# Tuning a minibinder against a DUF937 protein

The surface covered by this 89-residue minibinder is mostly helical. It offers a glycine, prolines, alanines and a tyrosine to pack against, a short loop with backbone groups available for hydrogen bonds, and several acidic side chains. It belongs to the target, a DUF937 domain-containing protein from Streptomycetaceae.

Target sequence: MAGTDLGSLLGGLLGGGQAAARGNLLSALLDALGGGSGGNALPGLLQQLQEGGLGKAVESWVGTGANEPVSGPDVAQALPYQVLERVAQQTGTSPEHAADDLAQALPQAIDKLTPGGSVPEGSLEDLLRERG

Starting binder: SIEDYIASFLKSEKLRAAEKDPDYKDLADSAKKLGEEIDSLISLMASGMKKLKSASGEEAEEIRHRISVAYFLFRNIIKELLEIIAILQ

Predicted structure:
């Protein structure tokens, strides 16, 4: 893959048997929240989840310890419908399925994107290339 | 009721005027799409409730899970639609 695909970089970060699907899913989510431009939608995502009632879960994912799980209903509650619809459209699924899939992927993804307990600044794509 | 309020707006001349105004067309189109998704989610939840009457064990848990996801999606559509209505009225 050419080195400009955020989905591929996120898939590599997460690893595992569903790395490509999860990378694409997370890339679609960040794109939906970031308005389509390259950059870093992670702070906006965390704020959205916190405002949607998942602040304790987010805190555990960013922190250094066990990641608290969330469910599809939790994600469906926390994220705007139009964000989930856009993710679903880009990944060829439904908003219901996207909520479930995100519930599975988000704890590990946010944990790995916030090493040392801090939210990175600058381009996510560039940061992922630096960290590998 | 909130449902009656939304249904009235979706049939309103204010929405039709917004569809023709370049500044508001995208919001108007979003409101119409959200209205269609409300109907779809209500149907999904109603179907799940019906199937739940004869389901047990793992099947019942899966149906409850799907109903729960649909319920929160529905609630968020209502919130988003009310925000659009507030802008357009």

None of these binders was made or assayed, so all structures and outcomes are predictions. The binder met the target with its third and fourth helices. Each variant was built on, and compared with, the best design so far, called the parent sequence.

## 1. L44T

With L44T, in helix 3, the binder ranked higher than the starting design. Leucine had rested against the target's E96, whereas threonine made no lasting contact with the target. Removing a greasy side chain from beside a carboxylate may have helped, though the contacts alone don't explain the gain. T44 was carried forward.

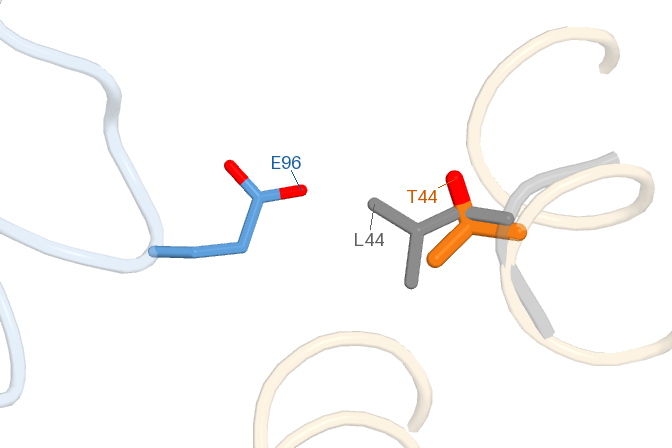
L44T beside the target's E96, with the old side chain in gray, the new one in orange and the target's residues in blue. Dashes in these pictures mark polar contacts in a single prediction; the text counts only contacts that most of the models share.

## 2. S68Q

The helix 4 mutation S68Q left predicted affinity about the same. Serine and glutamine both lay against the target's P73, and the longer side chain found no additional partner. The parent sequence kept S68.

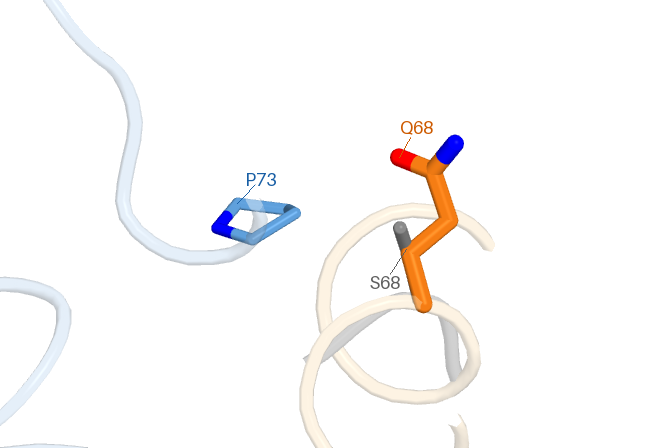
S68Q next to the target's P73.

## 3. E37F+V69N

E37F+V69N scored far below the parent sequence. The binder's E37, in helix 3, had touched and hydrogen-bonded to the target's Y81, while V69, in helix 4, had nestled against the target's G72, P73 and E96.

The variant could not be placed reliably on the target, so its contacts are unknown. Phenylalanine cannot form the side-chain hydrogen bond, and asparagine may be too polar for valine's seat, but either mutation could be responsible. Both were dropped.

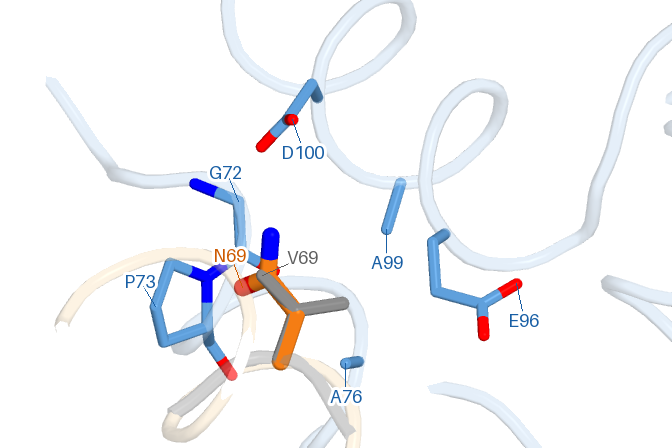
V69N, with the variant overlaid on the parent's pose, near the target's G72, P73 and E96.

## 4. E37S+H65Y

Predicted affinity increased with E37S+H65Y. Serine preserved the hydrogen bond and packing with the target's Y81 while removing a negative charge near an acidic surface. In helix 4, tyrosine retained histidine's contacts with the target's P73 and D100, including the hydrogen bond to D100, and added a hydrogen bond to the backbone of the target's G72.

Either the charge change or the tyrosine's longer reach could account for the gain. Both mutations entered the parent sequence.

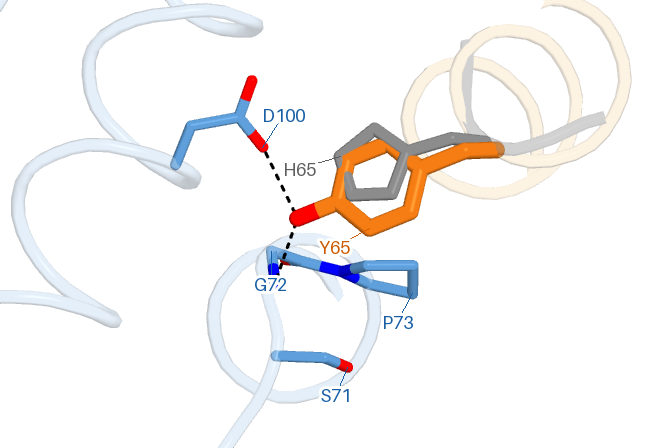
H65Y among the target's S71, G72, P73 and D100.

## 5. S30T

The S30T variant ranked level with the parent sequence. At this helix 3 position, serine's hydrogen bond to the target's Q82 gave way to threonine packing against the same residue. It appeared to be an even trade, and S30 stayed.

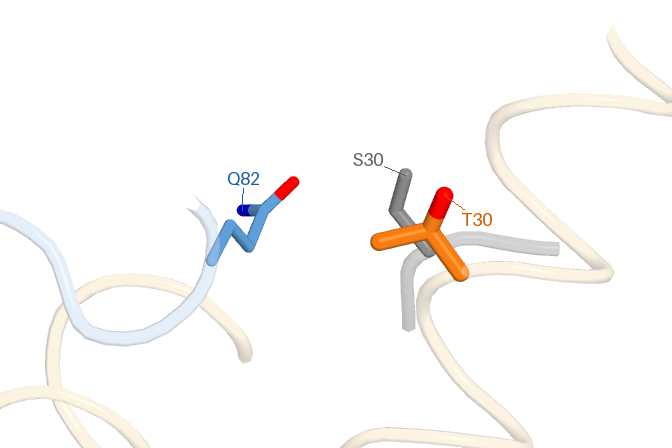
S30T beside the target's Q82.

## 6. I77L+E80H

Combining two helix 4 mutations, I77L+E80H was expected to be a far weaker binder. The binder's I77 had leaned on the target's Y81. Its E80 had lain against the target's P80 and Y81, hydrogen-bonding to the backbone of Y81 and Q82 and to the Q82 side chain.

No trustworthy model of the new complex emerged. A carboxylate is well suited to the exposed backbone NH groups where a helix begins, as one does at the target's Y81, and histidine is probably a poor substitute. Leucine's different shape may also have contributed. Neither mutation was kept.

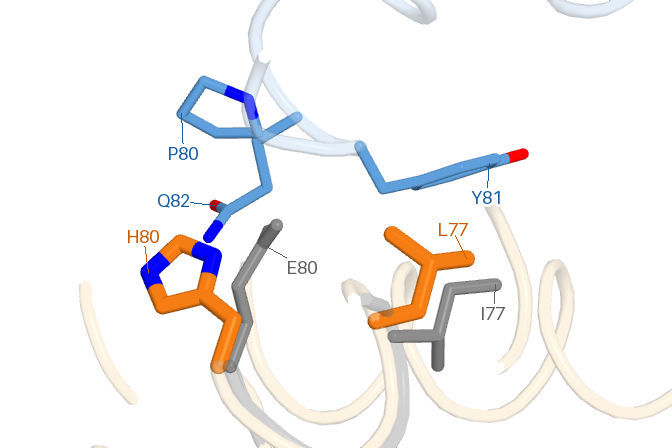
I77L+E80H, superimposed on the parent's pose, with the target's P80, Y81 and Q82.

## 7. A70R+I77A

A70R+I77A scored above the parent sequence. The binder's A70, in helix 4, had no persistent target contact, but arginine reached the target's E96, lying along it and forming a salt bridge. At binder position 77, alanine still touched the target's Y81 despite being smaller than isoleucine.

The new charge pair is an appealing explanation, though neither mutation was tried alone. Both were carried forward.

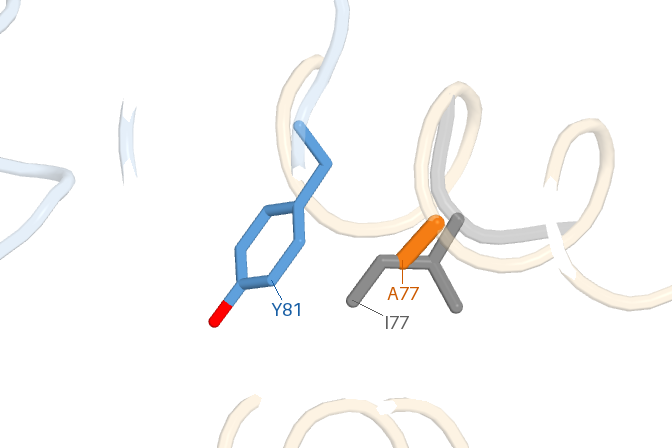
I77A against the target's Y81.

## 8. K33H+E80K

Predicted affinity decreased sharply with K33H+E80K. In helix 3, histidine replaced lysine's salt bridge to the target's E85 with a hydrogen bond and packing. Lysine at binder position 80 touched only the target's Q82 and made none of glutamate's hydrogen bonds. The binder's L34 also lost contact with Q82.

Lysine cannot accept hydrogen bonds from backbone NH groups, which plausibly explains some of the drop, although K33H may share the blame. The variant was discarded.

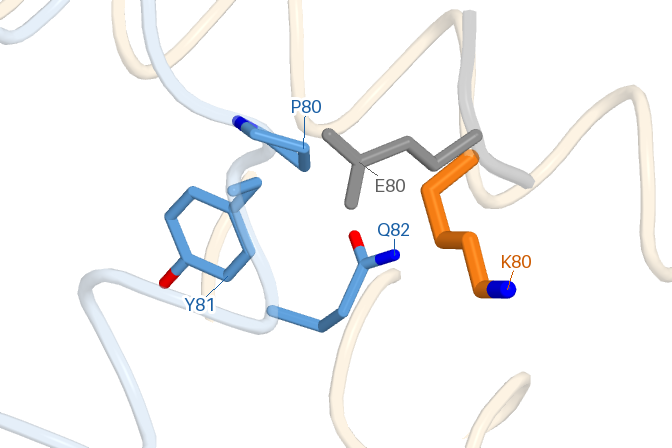
E80K near the target's P80, Y81 and Q82.

## 9. E80L

The single mutation E80L ranked lower. Leucine rested on the target's Q82, but glutamate's hydrogen bonds and its packing with the target's P80 and Y81 were gone. The effects spread, as the binder's L34, S37 and Y65 lost their packing against the target's Q82, Y81 and D100, respectively.

This variant isolated position 80 and suggested that nonpolar contact cannot replace the carboxylate's bonds, which may help seat the whole binder. E80 remained.

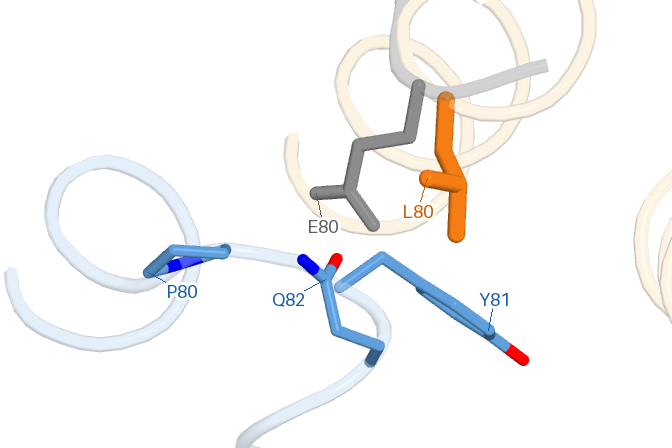
E80L facing the target's P80, Y81 and Q82.

## 10. V69M+N76I

V69M+N76I, both in helix 4, ranked far lower than the parent sequence. Methionine touched the same target residues as valine: G72, P73 and E96. The binder's N76 had hydrogen-bonded to the backbone of the target's A76, Q77 and L79, whereas isoleucine merely pressed against A76.

Elsewhere, the binder's S37 switched its hydrogen bond from the target's Y81 to E85, and its L41 and R66 gained contacts with the target's Y81 and H97, respectively. The binder's Y65 lost its bond to the target's G72, and its L73 lost touch with the target's A76.

Losing asparagine's backbone bonds is a likely cause, but methionine's bulk could also have shifted the fit. Neither mutation was retained.

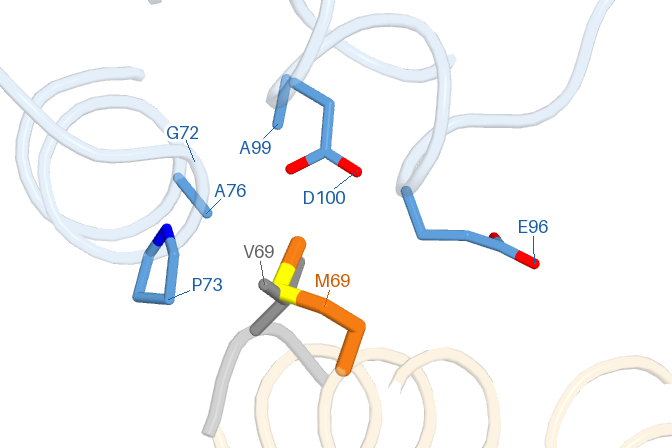
V69M with nearby target residues, including G72, P73 and E96.

## 11. K33I+R70K

K33I+R70K scored about the same as the parent sequence. Lysine reproduced arginine's packing and salt bridge with the target's E96, while isoleucine gave up the salt bridge to the target's E85 and found no stable replacement. This suggested that either positive residue serves at binder position 70 and that the E85 pairing is dispensable. The parent sequence was unchanged.

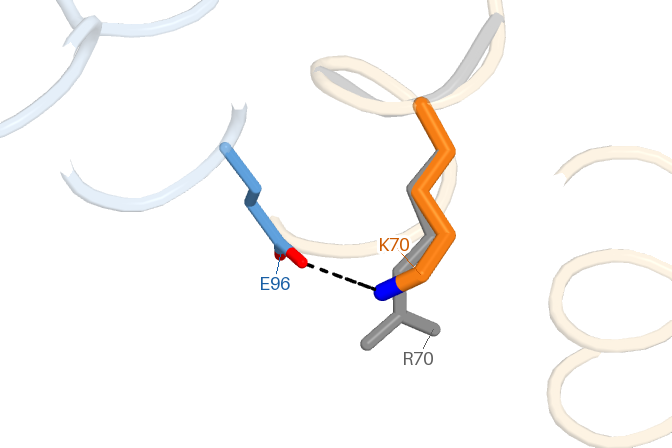
R70K beside the target's E96.

## 12. F72L+A77Y

With F72L+A77Y, predicted affinity decreased steeply. The binder's F72, in helix 4, had spread across the target's P73, A76 and Q77, and its A77 had sat against the target's Y81.

The modelled complex was too uncertain to read new contacts from. Tyrosine may have crowded a site where alanine sufficed, and leucine may have covered less surface than phenylalanine, but their effects cannot be separated. Both were set aside.

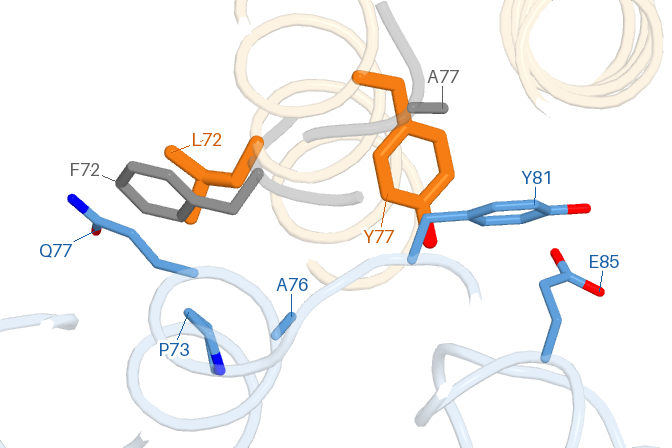
F72L+A77Y, laid onto the parent's pose, with the target's P73, A76, Q77, Y81 and E85.

## 13. S30D+K33R

S30D+K33R made no appreciable difference to the ranking. Aspartate only grazed the target's Q82, as serine did in the current parent sequence. Arginine maintained the salt bridge with the target's E85 and added some packing against it, to no evident benefit. S30 and K33 stayed.

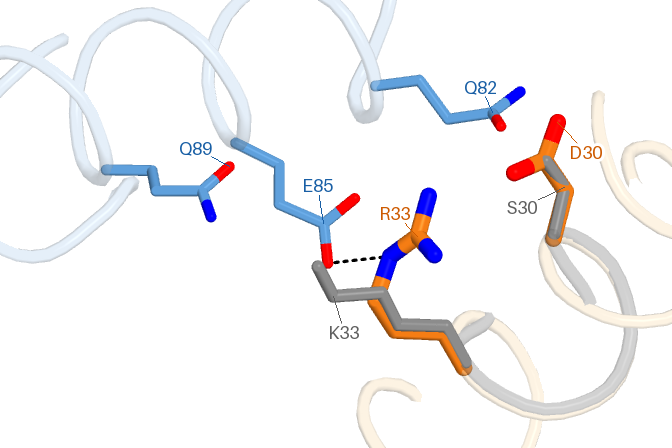
S30D+K33R near the target's Q82, E85 and Q89.

## 14. D26E+F72N

The D26E+F72N variant was expected to bind about as well as the parent sequence. Binder position 26, in helix 3, had no sustained target contact with either side chain. Asparagine at binder position 72 still lay against the target's A76 and Q77, and it hydrogen-bonded to the backbone of the target's P73. That bond may have compensated for the missing aromatic ring. Neither mutation was adopted.

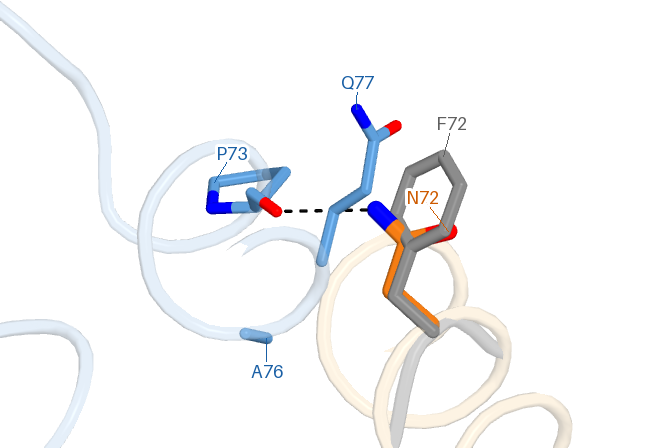
F72N over the target's P73, A76 and Q77.

## 15. S37R

Predicted affinity held roughly steady with S37R. Arginine stayed in contact with the target's Y81 but exchanged serine's hydrogen bond to it for a salt bridge with the target's E85. The gain and loss may have cancelled out, and the parent sequence kept S37.

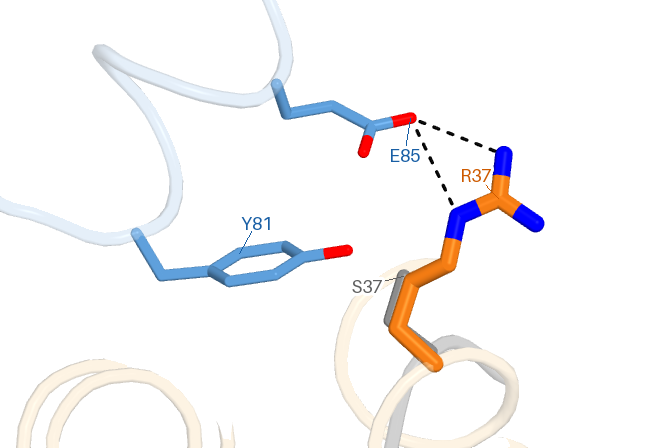
S37R with the target's Y81 and E85.

## 16. K33S+E80S

K33S+E80S scored below the parent sequence. The binder's S33 only brushed the target's E85, leaving no salt bridge. Its S80 scarcely reached the target's Q82 and lacked glutamate's hydrogen bonds and packing. Because the E85 salt bridge had been lost without evident cost in variant 11, the shortened position 80 is the likelier cause. Both mutations were left behind.

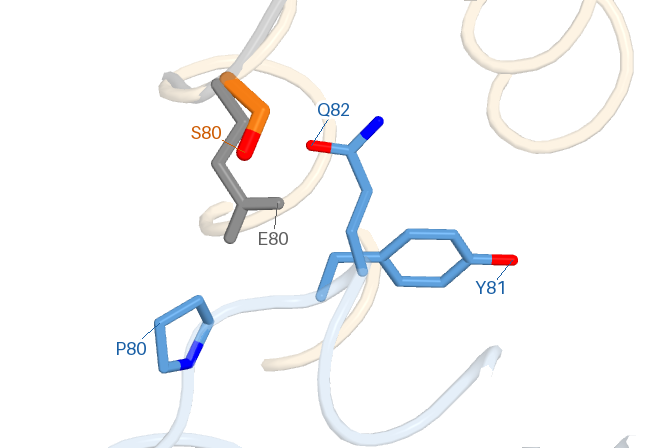
E80S opposite the target's P80, Y81 and Q82.

## The final design

The best design was variant 7, which carried E37S+L44T+H65Y+A70R+I77A relative to the start. It ranked far higher than the starting binder, and its interface was predicted with confidence.

Final sequence: SIEDYIASFLKSEKLRAAEKDPDYKDLADSAKKLGESIDSLISTMASGMKKLKSASGEEAEEIRYRISVRYFLFRNAIKELLEIIAILQ

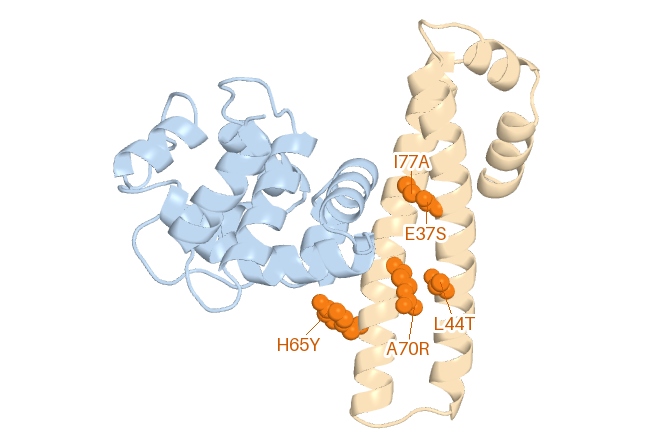
The whole final complex, with the target in pale blue, the binder in pale orange and side chains that differ from the start as orange spheres.

## What this target wants from a binder

The predictions favor a helix 4 that hydrogen-bonds to the target's backbone. The clearest preference is for glutamate at binder position 80, facing the start of the target helix at Y81 and Q82. Every variant that replaced it ranked lower, including one with no other mutation. Asparagine at binder position 76 and tyrosine at 65 also bond to backbone, though the evidence for each came from paired mutations.

Between these polar contacts, the favored design packs its V69, F72 and L73 over the target surface around P73 and A76. Position 72 appears to accept asparagine too, while L73 was never varied. The binder's L34, small polar S37 and small A77 gather around the target's Y81. Near the target's acidic E96 and D100, the predictions favor positive or polar binder residues: arginine or lysine at 70, alongside R66, and threonine over leucine at 44. Binder positions 26, 30, 33 and 68 look more forgiving, and 37 also tolerates arginine.

The main thing to avoid is replacing the binder's E80. Other risky binder changes, each seen only in a pair that scored far below its parent, are a nonpolar residue at 76, an aromatic ring at 37 or 77, and a polar or longer side chain at 69.